Engineer: The target is a metal-dependent transcriptional regulator from a Clostridiaceae bacterium.

Target sequence: MGLLESGQNYLENIYILQQKQGLVRSVDLANAMGFSKPSVSRAVHLLADDGYLEFSDSGNLILTETGHKVAKNIYERHMFLAEYFMAMGVSEETAYDDACRLEYHISEETMERLKLHTINCALNCPKASSEKFFNFNKEKIQDLENFDPGKITALNDEQQ

Starting binder: SKIAKIILKAIEKYKEKDLSFVEVVFIFTALGRELLEEKNEELIQEVIKLIQKIIEEEEEDDDSSDPFLEIFLKKFINYLERQIKKN

A model of the two together, with the target as the first chain:
């Protein structure tokens, strides 16, 4: 990655706004980030020159394939780090604050190793550890047909 | 089966970014533990075949492939197969 941390921050915010509202203009980005319109204008033009975004005919910000990959990567780091910390027992507020501070500074190698560590820990973890993490994320999981690890034993193949 | 529906919904929500990687890993591990406790080998094989199909779909998707999801799913299948052999 040759892109500076500030550039990644802009791309992440464009990505988030696109998911939220679809069409993104520079004024939306300035409002979301708390930056001046001239500063945002300069930054988005530099990012466009470097091939990370484009301007539509209407002036909307469109992530290129490269810009989208960068934005998605940093956003996923943010979410992964926060949930990794919560699985360790860190409070939700602290986990997201710490993830926000770390997401730009952790190398890709370290992120890859954290993901591998998560897999290894989960496959070797006692049932109690799974239940602890599940309780922190119940609202995200409720659409999974009322999934509860302790209740799966009642499932019947033929009734499903 | 109901477990198959849970697996497919979890993958769908992961791709829609409604579930994180950590959440998918723990959900699948919890399912696997319950499957092994019931000792229903036929159901476990059904789950393995479903996950193998999901892995094939991941390998075919060049721009949105998730190498760590694929790594996890392969390790999860190996885990289930090893635990069946211990019985």

All structures and outcomes here are computed, not measured.

The first mutant is D18Q+V22Y. Binder loop residue D18 has no steady contact, while V22, in helix 2, rests against target F80, E83, T118 and F133. Does the mutant bind more strongly or weakly than the start?

Analyst: Neither; it is predicted to be on par, so the start remains the running best. Q18 stays free and Y22 meets the same residues, suggesting room for a larger side chain.

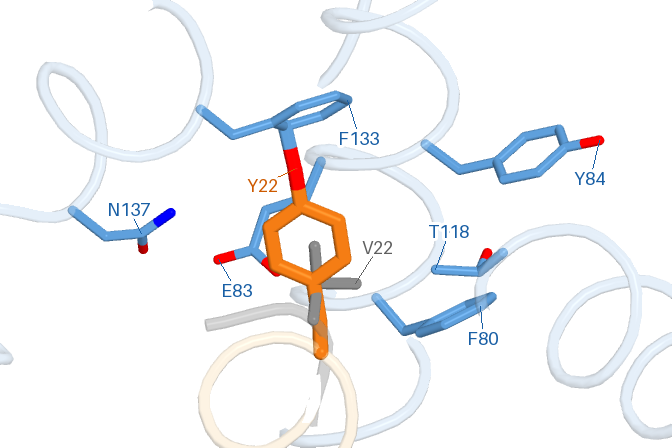
V22Y near target F80, E83, T118 and F133, with the old side chain gray, the new orange and the target's residues blue. Only one of the repeated predictions is pictured each time, with dashes for its possible hydrogen bonds; a bond that most other predictions lack is treated as absent in the text.

Engineer: Binder E23, in helix 2, forms a salt bridge with target K140 but sits near the target's negatively charged E83. Is E23R expected to keep, gain or lose binding?

Analyst: It is expected to gain, and becomes the running best. R23 bridges to target E83, hydrogen-bonds to the F136 backbone and still touches K140. Turning repulsion into attraction probably explains the gain.

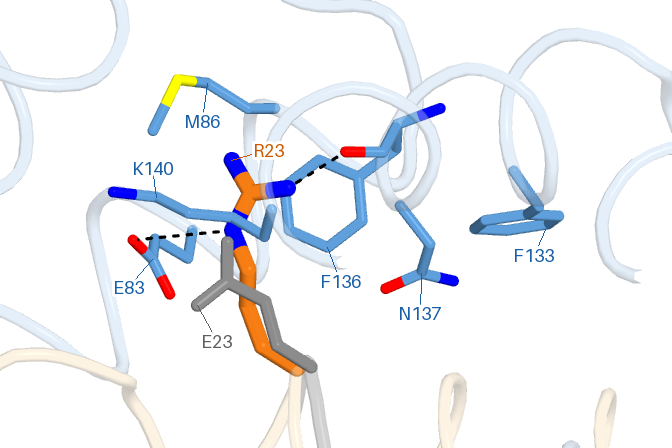
E23R near target E83, F136 and K140.

Engineer: In binder helix 2, F21 lies against target F80, K115 and I119, while E34 has no steady partner. Does F21Y+E34P weaken or strengthen binding?

Analyst: It weakens predicted binding and is dropped. Y21 trades target I119 for T118 and hydrogen-bonds to the K115 backbone; P34 touches target P149 and I152. The hydroxyl may suit this greasy patch poorly, or proline may strain the helix.

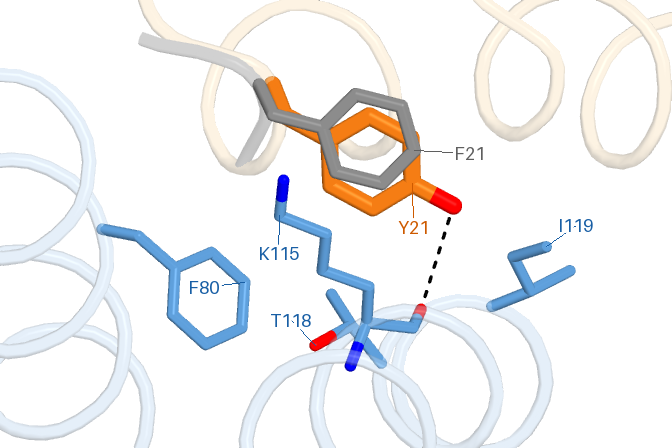
F21Y near target F80, K115, T118 and I119.

Engineer: Binder I6, in helix 1, touches target E145 and F147, and loop residue L19 touches target K140. Does I6L+L19F strengthen the hold?

Analyst: No, modelled binding stays roughly where it was, so neither is kept. Both new side chains meet target L144 instead, perhaps an even exchange of packing.

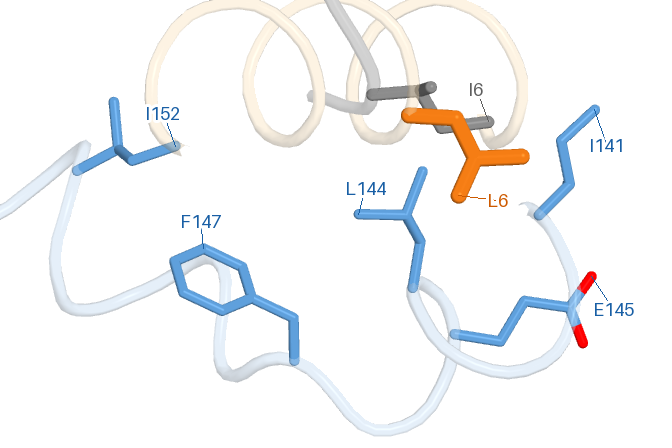
I6L near target L144, E145 and F147.

Engineer: Next is I6L+R33N. Binder R33, in helix 2, hydrogen-bonds to the target backbone at A122 and C125. Is this mutant stronger or weaker than the running best?

Analyst: Neither; it is predicted to be about level and is set aside. L6 touches target L144 and F147, while N33 has no steady contact, so arginine's bonds seem dispensable.

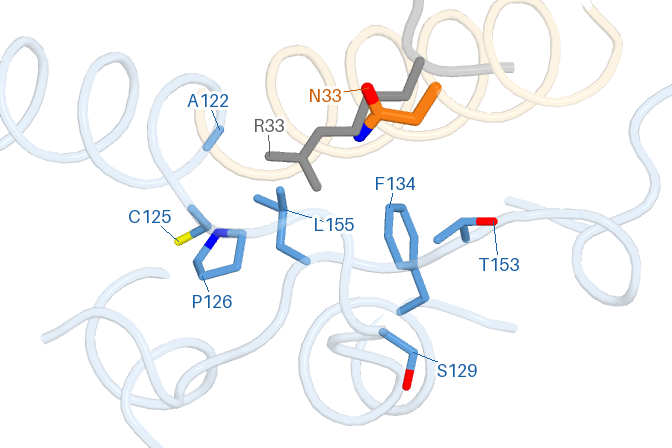
R33N near target A122 and C125.

Engineer: Binder E16, in helix 1, lacks a steady contact, while R23 engages target E83, F136 and K140. Should E16L+R23F keep, gain or lose binding?

Analyst: It is expected to lose binding, so R23 stays. L16 finds no partner, F23 lies against target N137 and K140, and the binder shifts. Losing the salt bridge and backbone hydrogen bond is the likely cost, since a phenyl ring makes neither.

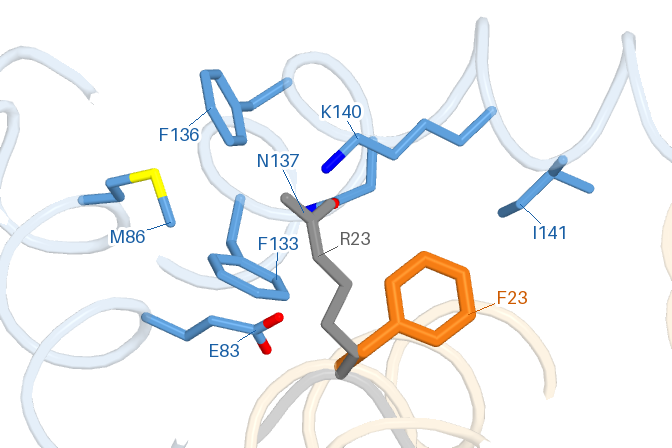
R23F near target E83, F136, N137 and K140.

Engineer: Binder A10, in helix 1, grazes target L144, and F21 sits against target F80, K115 and I119. Does A10I+F21K weaken or strengthen binding?

Analyst: It greatly weakens predicted binding and is dropped. The binder cannot be placed reliably, so its new contacts are unknown. A charge replacing a ring in a hydrophobic patch is a plausible cause, though the mutations are not separated.

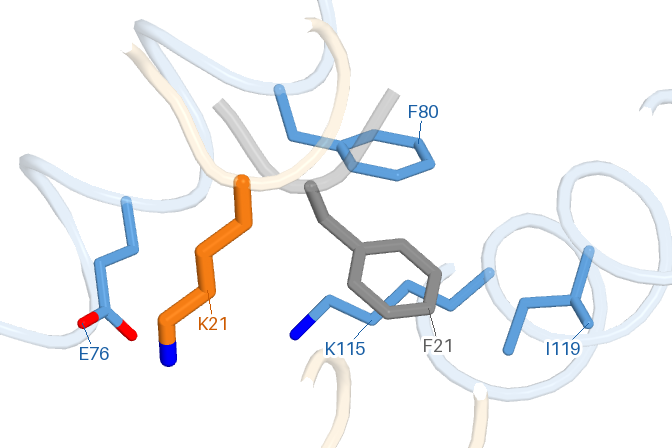
F21K near target F80, K115 and I119.

Engineer: Binder loop residue S20 touches target M79 and hydrogen-bonds to E83. The binder's Y79, in helix 4, contacts target L123. Does S20G+Y79F strengthen the hold?

Analyst: Yes, predicted binding strengthens, and both enter the running best. Binder G20, V22 and R23 all hydrogen-bond to target E83 through their backbones, and binder F79 keeps target L123. Glycine may let the start of helix 2 settle around the carboxylate, but either mutation could contribute.

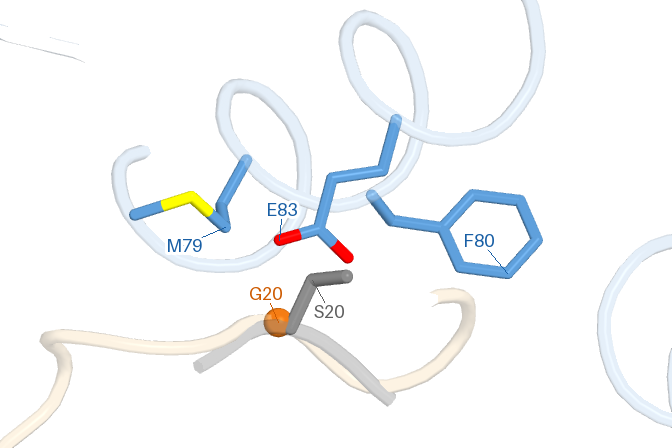
S20G near target M79, F80 and E83.

Engineer: Binder loop residue K17 touches target Y75, bonds to it through the backbone, and bridges to E76, but lies near the target's positive K72. Binder D18 grazes target K140. Is K17G+D18K stronger or weaker?

Analyst: Stronger, by prediction, and both are carried forward. G17 keeps the backbone bond to target Y75, and K18 reaches target F147. Less repulsion, a more flexible loop or the new packing could be responsible.

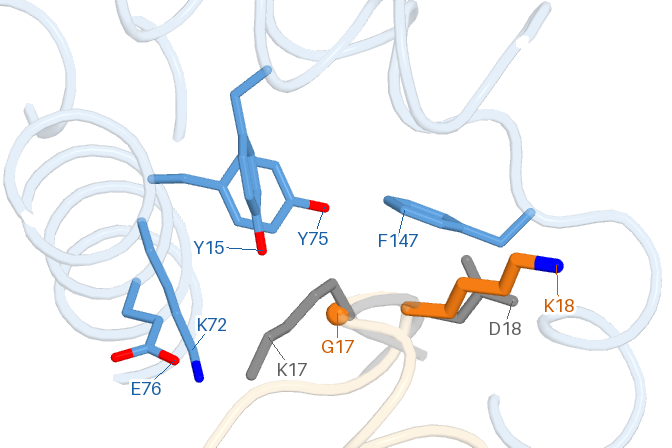
K17G+D18K near target K72, Y75, E76 and F147.

Engineer: Binder R33 now hydrogen-bonds to target S130 and the backbones of A122 and L123. Is R33N alone expected to keep, gain or lose binding?

Analyst: It is expected to keep it, and the running best stands. N33 bonds to target S130 and the P126 backbone, so a shorter polar side chain apparently serves about as well.

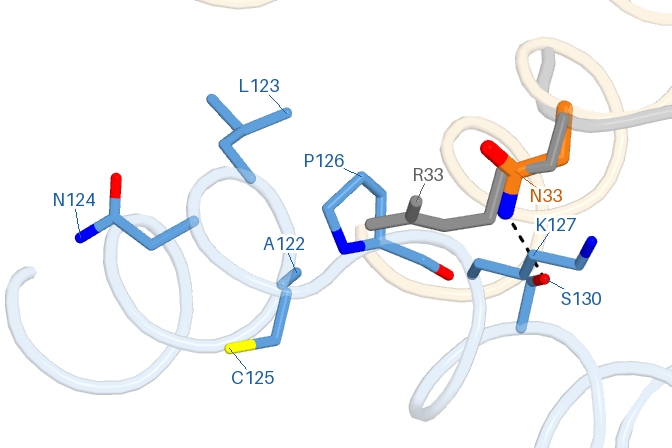
R33N near target A122, L123, P126 and S130.

Engineer: Neither A10 nor the binder's terminal N87 now has a steady contact. Does A10I+N87Q weaken or strengthen binding?

Analyst: Neither; computed binding is steady, and the mutant is not kept. The binder shifts and I10 meets target F147 and P149 without evident benefit, while Q87 stays free. This tolerance points toward F21K as the earlier problem, although the background differs.

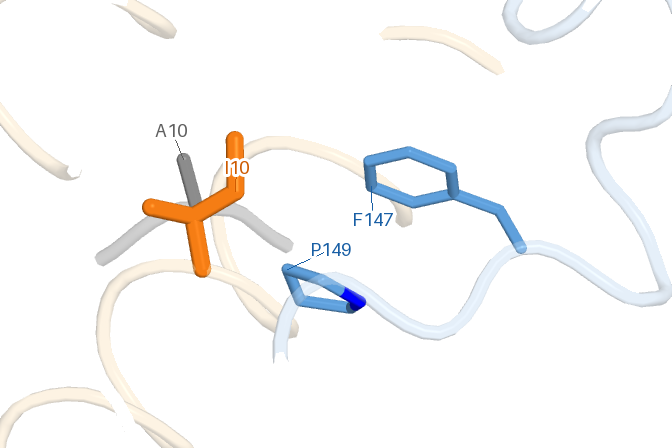
A10I near target F147 and P149.

Engineer: In binder helix 1, I11 has no steady target contact and K13 only brushes target L144. Does I11V+K13L strengthen the hold?

Analyst: No, predicted binding hardly moves, and neither is adopted. V11 finds no partner and L13 meets target F147, a contact that seems to add little.

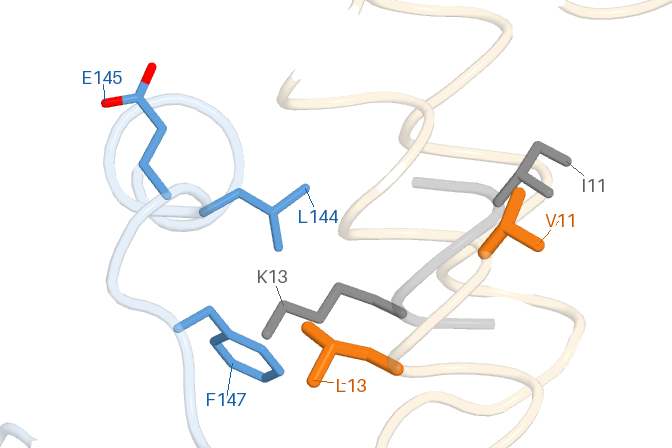
I11V+K13L with target L144, E145 and F147.

Engineer: K2E+K13L pairs that leucine with a charge reversal at binder K2, which has no steady contact in helix 1. Is it stronger or weaker?

Analyst: Neither; it is modelled on par, leaving the running best unchanged. E2 stays free and L13 touches target L144 and E145, again suggesting that extra packing here matters little.

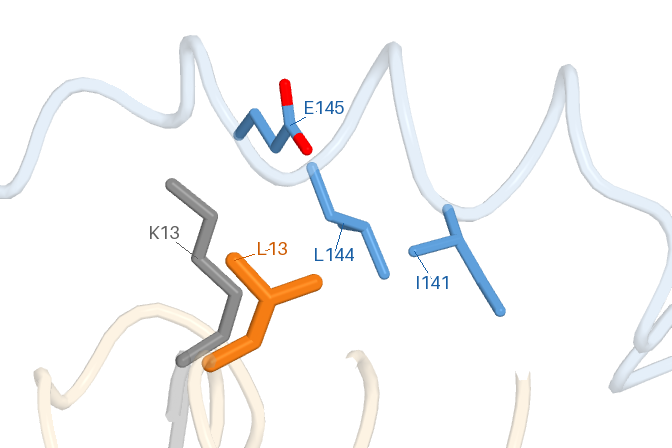
K13L near target L144 and E145.

Engineer: Binder K13 brushes target L144, and K75, in helix 4, skims target I119 and L123. Should K13M+K75P keep, gain or lose binding?

Analyst: It is expected to lose binding and is dropped. M13 rests on target L144 and P75 grazes target L123, while binder F68 loses target E112 and K115. Since position 13 tolerates leucine, proline distorting helix 4 is the likelier cause.

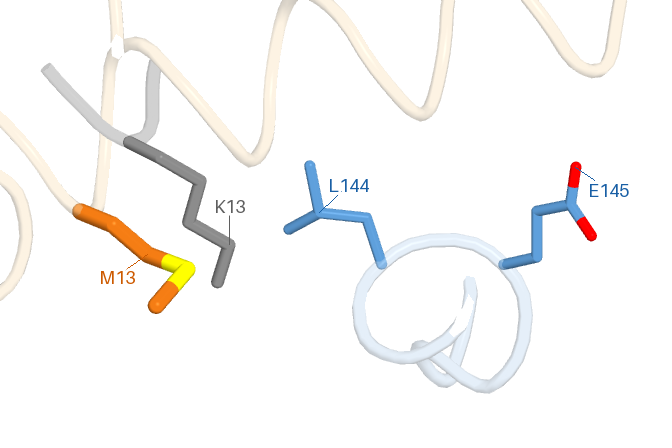
K13M near target L144 and E145.

Engineer: Binder G20 and V22 make backbone bonds to target E83, and V22 nestles among target F80, E83, Y84 and T118. Does G20S+V22T weaken or strengthen binding?

Analyst: It sharply weakens predicted binding and is dropped. S20 regains target M79 and bonds to E83, but T22 loses target Y84 and T118, and the backbone bonds from binder positions 22 and 23 disappear. Serine may disturb that arrangement, and threonine may be too polar for a site accepting valine or tyrosine's ring.

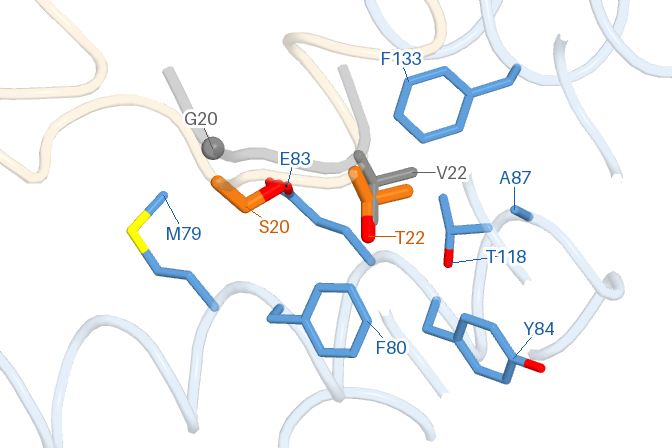
G20S+V22T near target M79, F80, E83, Y84 and T118.

Engineer: Which design is best overall?

Analyst: The one carrying K17G+D18K+S20G+E23R+Y79F, predicted to bind far better than the start: SKIAKIILKAIEKYKEGKLGFVRVVFIFTALGRELLEEKNEELIQEVIKLIQKIIEEEEEDDDSSDPFLEIFLKKFINFLERQIKKN

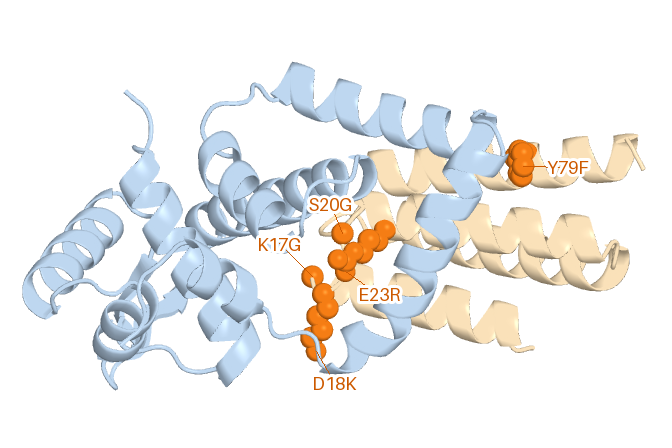
The final complex, with the target pale blue, the binder pale orange and side chains differing from the start as orange spheres.

Engineer: What does this target want from a binder?

Analyst: The predictions favor a hydrophobic face on helix 2, with binder F21, V22, V25 and F26 covering target F80, Y84, T118, I119, A122 and F133. Binder F68, F72 and F79 extend it over target L116, I119 and L123.

They also favor arginine at binder position 23 to pair with target E83, and backbone bonds to that same glutamate from binder G20, V22 and R23. The preferred loop carries G17, K18 and G20, though their separate contributions are unresolved. Binder position 33 accepts arginine or asparagine, and extra hydrophobic contacts from helix 1 bring no clear gain.

The predictions argue against glutamate or phenylalanine at binder position 23. With less certainty, because those mutations come in pairs, they also disfavor a charge or hydroxyl at 21, a small polar side chain at 22, and proline within helices 2 and 4.